# An antibody Fv against a RodZ-like C-terminal domain

Target sequence: MATPSPSEAVKRPQIPAKYVLTVSAQEDSWIKVSIDQGTPSEHTLKAGGQIRLEGQNGFNLLIGNAGGIRLNLDGKPVQVPGKRGEVVNLHLP

Starting antibody Fv: VH: EVKLQESGGGLVQPGGSMKLSCVASGFDFSKHMMSWVRQSPEKGLEWVAEIYFFGFKYATHYAESVKGKFIISRDDSKSRLYLQMNSLRAEDTGIYYCVLTDFEPNIMSYWGQGTSVTVSS VL: DIQLTQSPAFMAASPGEKVTITCSVSSSISSSFLHWYQQKSETSPKPWIYGTSNLASGVPVRFSGSGSGTSYSLTISSMEAEDAATYYCQQSYGSTRTFGGGTKLEIK

In silico complex, binder last:
Amino acid sequence: MATPSPSEAVKRPQIPAKYVLTVSAQEDSWIKVSIDQGTPSEHTLKAGGQIRLEGQNGFNLLIGNAGGIRLNLDGKPVQVPGKRGEVVNLHLP
Amino acid sequence: EVKLQESGGGLVQPGGSMKLSCVASGFDFSKHMMSWVRQSPEKGLEWVAEIYFFGFKYATHYAESVKGKFIISRDDSKSRLYLQMNSLRAEDTGIYYCVLTDFEPNIMSYWGQGTSVTVSS
Amino acid sequence: DIQLTQSPAFMAASPGEKVTITCSVSSSISSSFLHWYQQKSETSPKPWIYGTSNLASGVPVRFSGSGSGTSYSLTISSMEAEDAATYYCQQSYGSTRTFGGGTKLEIK
Repeated sequence: MATPSPSEAVKRPQIPAKYVLTVSAQEDSWIKVSIDQGTPSEHTLKAGGQIRLEGQNGFNLLIGNAGGIRLNLDGKPVQVPGKRGEVVNLHLP
Repeated sequence: EVKLQESGGGLVQPGGSMKLSCVASGFDFSKHMMSWVRQSPEKGLEWVAEIYFFGFKYATHYAESVKGKFIISRDDSKSRLYLQMNSLRAEDTGIYYCVLTDFEPNIMSYWGQGTSVTVSS
Repeated sequence: DIQLTQSPAFMAASPGEKVTITCSVSSSISSSFLHWYQQKSETSPKPWIYGTSNLASGVPVRFSGSGSGTSYSLTISSMEAEDAATYYCQQSYGSTRTFGGGTKLEIK
């Protein structure tokens, strides 16, 4: 069991994430994400693919095929607005 | 230094067409979503259209008021944004701004000076 | 479509007065999607407050933003002449972008 003891533990990746976001693609899709207002990254997801994201404050998510993506935040489904093929921008939580 | 310069505005009769252009510099144009926003005294600021970048297949979105009439496009090799405006009506009159929309933070960060469009008989 | 309604459409304030401008959103949105822009006469709008409460670069600390769900506000703790401008709220949720109708703020 890893207990956060040093005063710098808050900045280390060993601290459990406050939020866990799972992005599941039902169709090919593209996402751009910033975790905790950090440097954005881009991901291509094939149908059936999944990516797990962990953050302390939240996620800024740009989805390239809104109807082809399912989101799960901390075990709970998140509604993705927009139609198949549509690009949408979401902030979570 | 980010710079956005619009051109192509002017006077046009109802039912006419006009194409606006915007030259961008000071940032990697090919990596950014771009938008057009217009302004009139009656309606204030009104988002018109947006176009994404290569990674998002240059997807576009339009305000309902201009859907089917306006076409946003871009030429990344020339760092130019365009707005083709067709079937113009009096309510399309206004100042049209070229806008750089950042992803993080997610705001309309830089605006050009605008180009004036007047649709009048 | 998400509609944004600003109130008041116009107001004047004396130097030193507290100013509050409101923005009502027709359906609940995350506060991360609610932004404010300042526009002075003869100039383009510029970012002022983003994600409800974060001040854009160069914005004086007398400005603040707050709100959640369907109700948001911009506050000036002590009005100064340079704050006279039109302020617009804007939302960026999903695939649509909408602005409020604007609030024109003048100095008395």

The target was a bacterial protein containing a cytoskeleton protein RodZ-like C-terminal domain, and the sequence may represent just one domain. The site covered strand residues Trp30 to Ser34, Asn60 to Ile63 and Val88 to His91, with neighbouring loop residues such as Gln37, Pro40, Glu86 and Val87. At the start, the heavy-chain loops lay across the first two stretches and Val87, while the light chain met Glu86 and Asn89 to His91.

Every structure and binding outcome here was computed, not measured in an assay. Each trial made a mutation in the best design so far, called the reference. Residues are numbered sequentially along each chain, without an antibody numbering scheme.

## The light-chain loops

Bearing light-chain Ser95Gly, the antibody of trial 1 was predicted to bind far less strongly. Ser95, in CDR-L3, had lain against target Glu86 and formed a hydrogen bond with it. The variant had no reliable pose. A serine hydroxyl is a good partner for a carboxylate, so losing it plausibly removed an anchor.

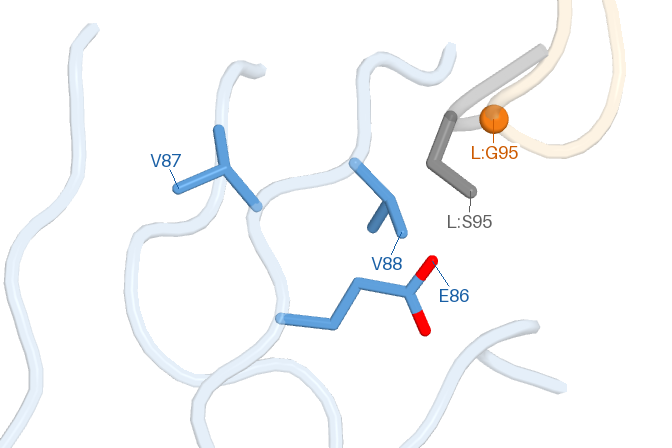
Light-chain Ser95Gly overlaid on the earlier pose near target Glu86, Val87 and Val88, with the old side chain gray, the new one orange and target residues blue. These views use one predicted model apiece and draw its polar contacts as dashes; the text follows the consensus of the predictions, so the two can differ.

In trial 2, light-chain Ser32Arg was classed as sharply reducing predicted affinity. This CDR-L1 serine had rested against target His91, and with arginine the complex could not be modelled with confidence. Its length or positive charge may have been unwelcome there. The starting design remained the reference.

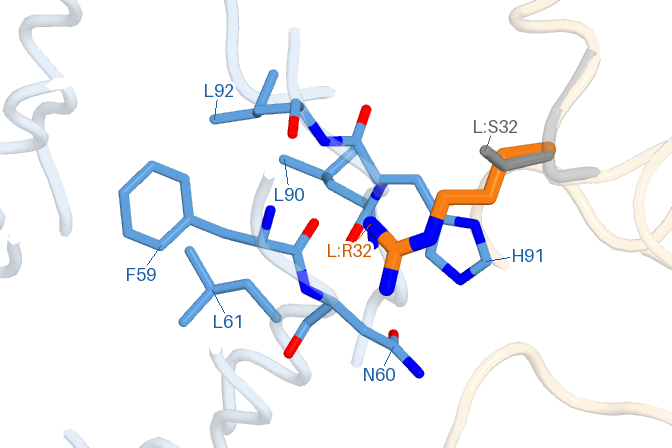
Light-chain Ser32Arg overlaid on the earlier pose near target Asn60, Leu90 and His91.

Light-chain Phe33Met, in trial 3, gave what was probably a much better binder, according to the prediction. Both side chains at this CDR-L1 position lay against target Asn89, Leu90 and His91, so the partners alone did not explain the gain. Methionine is hydrophobic but flexible, and may have followed the strand's surface more comfortably than a rigid ring. The variant became the reference.

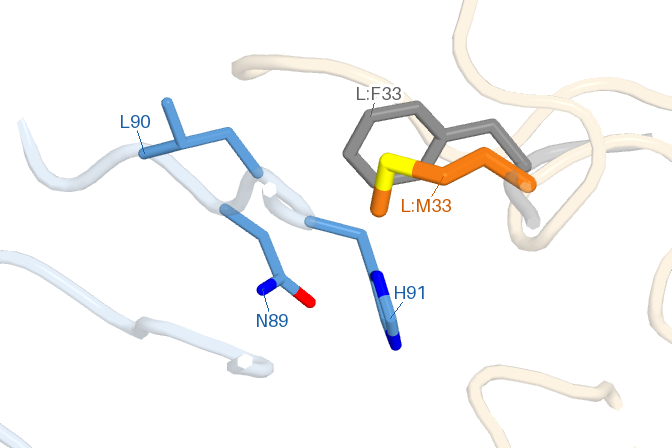
Light-chain Phe33Met beside target Asn89, Leu90 and His91.

## The heavy-chain aromatic residues

Once heavy-chain Phe103Val was in the sequence, in trial 4, predicted affinity was far lower. In the reference, this CDR-H3 phenylalanine covered target Lys32, Val33, Ser34, Pro40, Asn60, Leu61 and Leu62, and made a backbone hydrogen bond to Asn60. Valine yielded no dependable pose. Although hydrophobic, it was probably too short to span those strands.

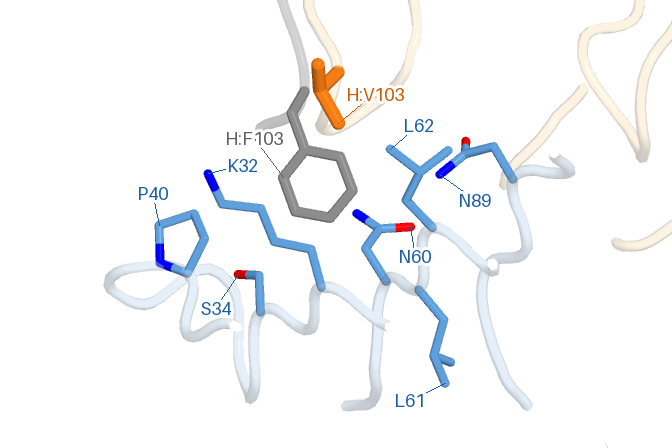
Heavy-chain Phe103Val near target Lys32, Ser34, Pro40, Asn60 and Leu62.

With heavy-chain Phe56Asn, the antibody of trial 5 was expected to bind much more weakly. Phe56, in CDR-H2, had spread over target Trp30, Ile31, Lys32, Leu62, Ile63, Gly64 and Val87. The variant could not be placed reliably. This patch is largely nonpolar, counting the hydrocarbon stem of the lysine, and a small polar amide was presumably a poor cover for it.

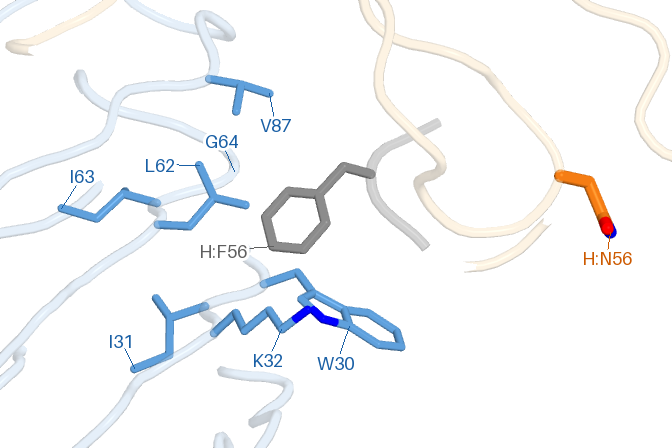
Heavy-chain Phe56Asn overlaid on the earlier pose near target Trp30, Lys32, Leu62 and Val87.

Trial 6, heavy-chain Phe103Gln, came out as strongly affinity-reducing in the prediction. The ring's contacts between target Lys32 and Leu62 gave way to an uncertain pose. Glutamine reaches farther than valine, but it ends in a polar group, which suggested that length alone could not replace a flat hydrophobic face.

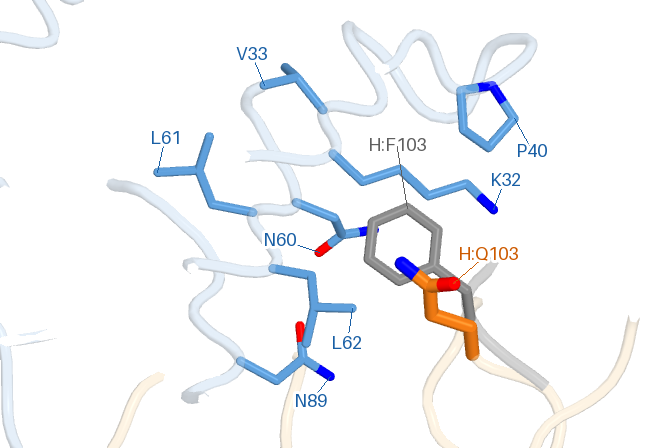
Heavy-chain Phe103Gln near target Lys32, Val33, Pro40, Asn60 and Leu62.

## CDR-L3 beside target Asn89 and Leu90

Light-chain Tyr93Ser, in trial 7, was modelled as probably a worse binder. In the reference, Tyr93 leaned on target Pro81 and Leu90, whereas serine only grazed Asn89. Aromatic rings sit well against proline and leucine, so the lost nonpolar contact was the likely cost.

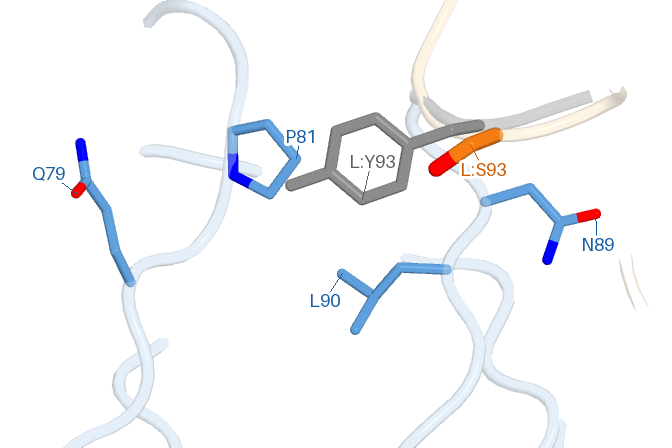
Light-chain Tyr93Ser near target Pro81, Asn89 and Leu90.

After light-chain Gly94Ser was introduced in trial 8, computed affinity fell steeply. Gly94 had formed a backbone-to-backbone hydrogen bond with target Asn89, but serine kept no consistent contact with the target. Heavy-chain Tyr52 and His61 also lost their contact with target Val87, and heavy-chain Asn106 lost its hydrogen bond to target Asn60.

Glycine allows close approaches and backbone angles that other residues disfavour. Adding even a small side chain may therefore have displaced the loop and disturbed the heavy chain too.

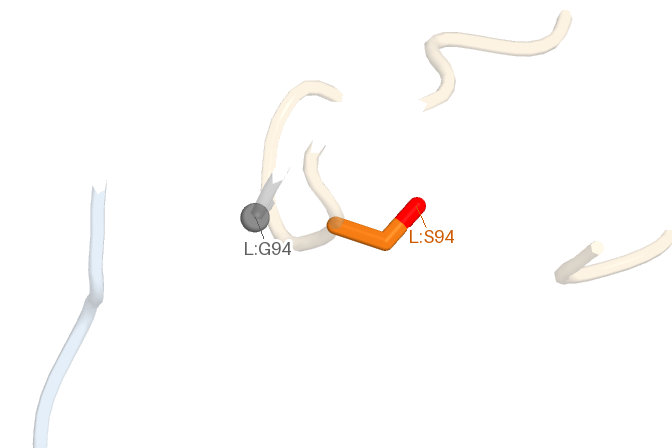
Light-chain Gly94Ser, with the old binder overlaid on the new pose and no target residue close enough to be drawn.

## CDR-H3 across the target's strands

Carrying heavy-chain Glu104Ala, the antibody of trial 9 was predicted to bind far more weakly. Glu104 had made hydrogen bonds to target Ser34 and Asn60 while resting against Ser34 and Gln37. No trustworthy pose emerged with alanine. Its methyl group cannot accept hydrogen bonds, and those bonds probably helped hold CDR-H3 in this arrangement.

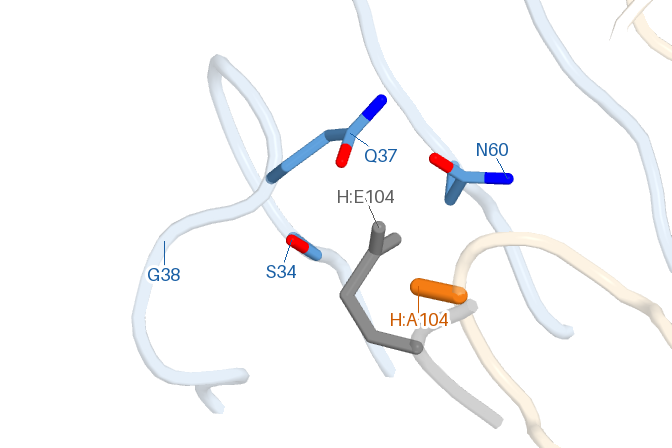
Heavy-chain Glu104Ala near target Ser34, Gln37, Gly38 and Asn60.

In trial 10, heavy-chain Phe103Trp was classed as greatly reducing predicted affinity. Phenylalanine had fitted among target Lys32, Pro40 and Leu62, but tryptophan left the pose unresolved. Being aromatic was apparently not enough, perhaps because the larger double ring did not fit the same space.

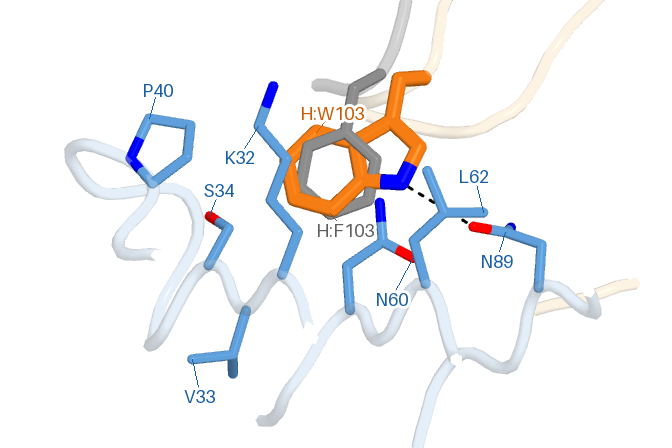
Heavy-chain Phe103Trp near target Lys32, Ser34, Pro40, Asn60 and Leu62.

Heavy-chain Phe103Ser, in trial 11, was probably a far worse binder by the same computation, and it too lacked a credible pose. Serine is both small and polar, so it would have left bare much of the surface that the ring had covered around target Val33, Pro40 and Leu62.

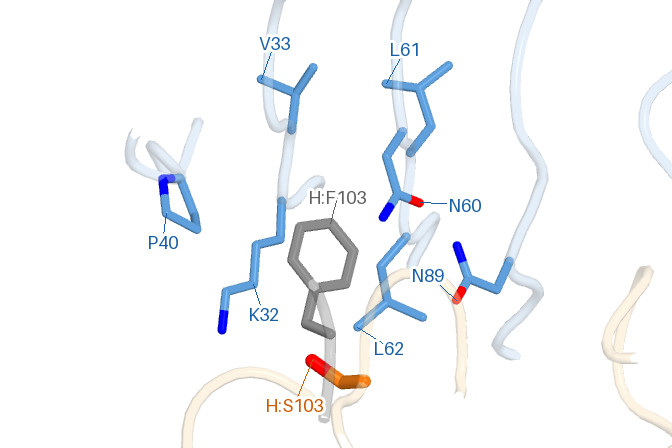
Heavy-chain Phe103Ser overlaid on the earlier pose near target Lys32, Val33, Pro40 and Leu62.

With heavy-chain Glu104His in place, in trial 12, predicted affinity was about unchanged. The pose, however, was different. Where glutamate had bonded to target Ser34 and Asn60, histidine lay against Trp30 and formed a hydrogen bond with Glu42.

Unlike alanine, histidine offers a ring and polar atoms, which may have let it find other partners. The tie therefore did not show that it could do glutamate's job in the original pose. The reference kept Glu104.

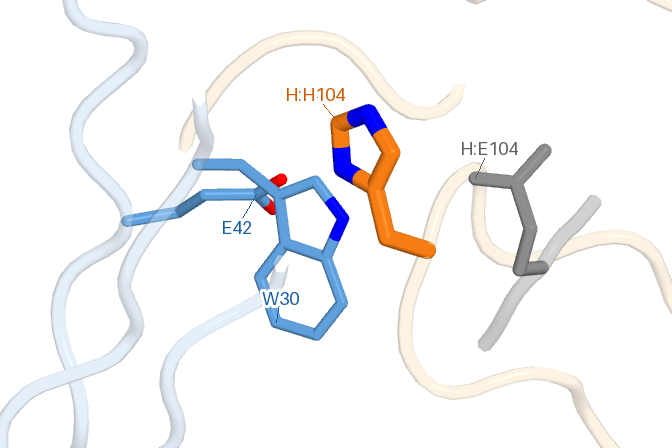
Heavy-chain Glu104His near target Trp30 and Glu42, with the old binder overlaid on the new pose.

Bearing heavy-chain Phe103Leu, the antibody of trial 13 was expected to bind much less strongly. Leucine is a common hydrophobic stand-in for phenylalanine, yet no reliable pose replaced the ring's contacts with the target strands. Together with valine, glutamine, tryptophan and serine, this suggested that the surface needed phenylalanine's particular size and flatness.

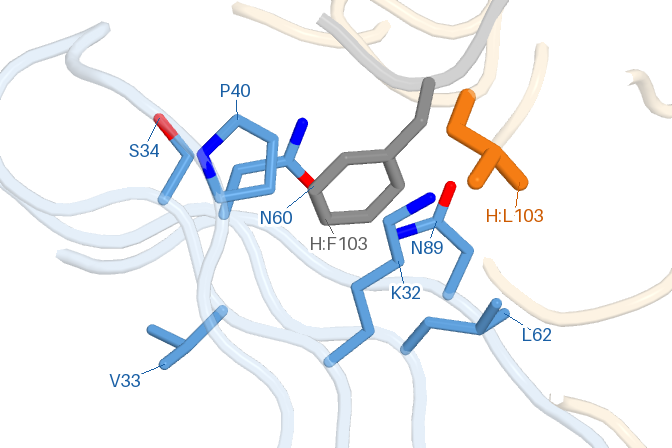
Heavy-chain Phe103Leu overlaid on the earlier pose near target Lys32, Pro40, Asn60 and Leu62.

## The rim at target His91 and Trp30

Trial 14 placed light-chain Ser32Glu in the affinity-enhancing class, as predicted against the Phe33Met reference. Glutamate lay against target His91 just as serine had, so the contacts did not account for the gain. A negative charge may have suited the histidine's surroundings, which would also fit the poor result with arginine. This variant became the reference, now carrying light-chain Glu32 and Met33.

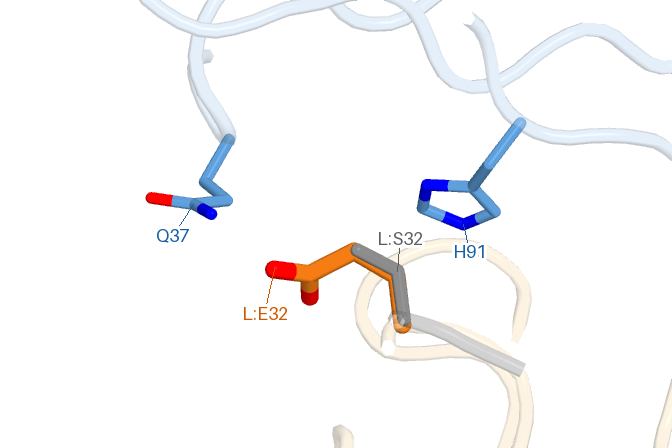
Light-chain Ser32Glu near target Gln37 and His91.

Light-chain Glu32Asp, in trial 15, was predicted to be a worse binder than the new reference. Aspartate kept both the negative charge and the contact with target His91, so charge alone was not the explanation. Glutamate's extra methylene may have positioned the carboxylate better, and Glu32 was retained.

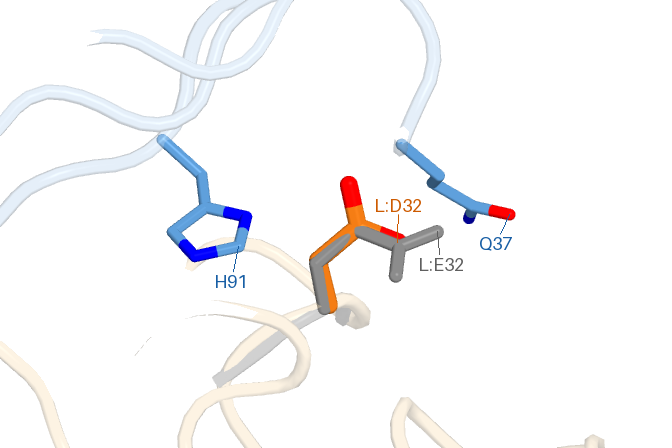
Light-chain Glu32Asp near target Gln37 and His91.

Once heavy-chain Gly55Glu was in the sequence, in trial 16, computed affinity stayed much the same. This CDR-H2 glycine had only brushed target Trp30, whereas glutamate lay against it. Any benefit of the added contact may have been offset by restricting the loop or shielding a charge from water. The mutation was not carried forward.

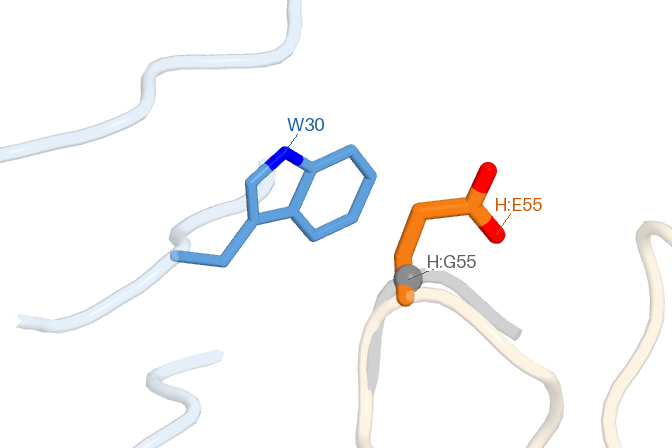
Heavy-chain Gly55Glu beside target Trp30.

## Polar contacts from target Glu86 to His91

With light-chain Ser95Tyr, the antibody of trial 17 was modelled as binding far less strongly. Serine's hydrogen bond to target Glu86 was lost, and tyrosine rested on Val88 instead. Light-chain Glu32 gained a hydrogen bond to target Gln37, but heavy-chain Asn106 lost its bonds to Asn60 and His91.

Tyrosine holds its hydroxyl much farther from the backbone, and its bulk probably shifted the interface. Since glycine had also fared badly, this position appeared to need a hydroxyl on a short side chain.

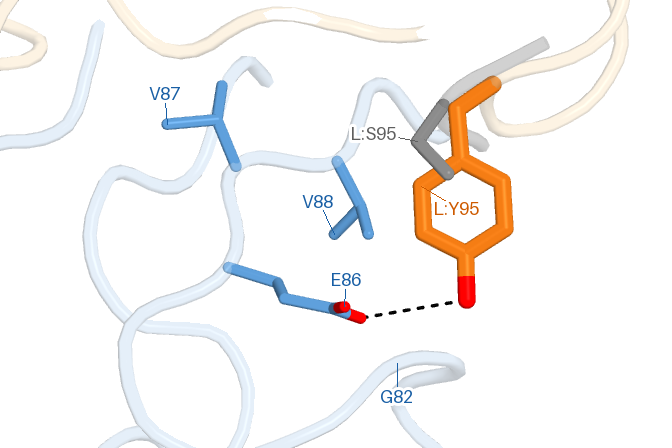
Light-chain Ser95Tyr near target Glu86, Val87 and Val88.

In trial 18, heavy-chain Asn106Gly was classed as severely reducing predicted affinity. This CDR-H3 asparagine had made hydrogen bonds to target Asn60, Asn89 and His91. Glycine held no lasting contact, and heavy-chain Ala59 also came away from target Val87. An amide can both donate and accept hydrogen bonds, which likely let Asn106 bridge the neighbouring strands.

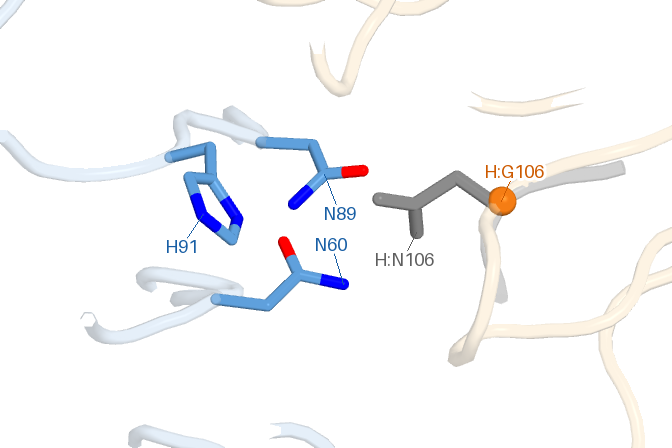
Heavy-chain Asn106Gly near target Asn60, Asn89 and His91.

## The interface as a whole

The best design was the one from trial 14, which combined light-chain Phe33Met and Ser32Glu with an unchanged heavy chain. It was predicted to bind far better than the starting antibody, and its interface was modelled with confidence.

Final antibody Fv: VH: EVKLQESGGGLVQPGGSMKLSCVASGFDFSKHMMSWVRQSPEKGLEWVAEIYFFGFKYATHYAESVKGKFIISRDDSKSRLYLQMNSLRAEDTGIYYCVLTDFEPNIMSYWGQGTSVTVSS VL: DIQLTQSPAFMAASPGEKVTITCSVSSSISSEMLHWYQQKSETSPKPWIYGTSNLASGVPVRFSGSGSGTSYSLTISSMEAEDAATYYCQQSYGSTRTFGGGTKLEIK

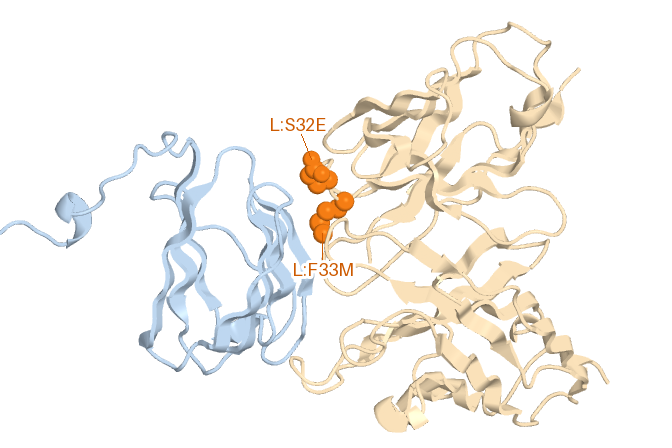
The whole final complex, with the target pale blue, the binder pale orange and the side chains that differ from the start shown as orange spheres.

The predictions favoured an interface built on heavy-chain Phe56 over target Trp30, Leu62 and Val87, and heavy-chain Phe103 among target Lys32, Pro40 and Leu62. Light-chain Tyr93 added an aromatic contact with target Pro81 and Leu90. Heavy-chain Tyr52, Ala59 and His61 gathered around target Val87, but were not tested.

Around these, the predictions favoured well-placed hydrogen-bonding groups: heavy-chain Glu104 for target Ser34 and Asn60, heavy-chain Asn106 for Asn60, Asn89 and His91, and light-chain Ser95 for Glu86. Light-chain Gly94 was best left without a side chain, its backbone paired with target Asn89. Beside target His91, the preferred light-chain residues were a flexible, hydrophobic methionine at 33 and a glutamate at 32.

The changes to avoid, on these predictions, were replacing heavy-chain Phe103 even with a similar residue, putting small polar residues in place of heavy-chain Phe56 or light-chain Tyr93, stripping away the hydrogen-bonding side chains, adding bulk at light-chain 94 or 95, and placing arginine at light-chain 32.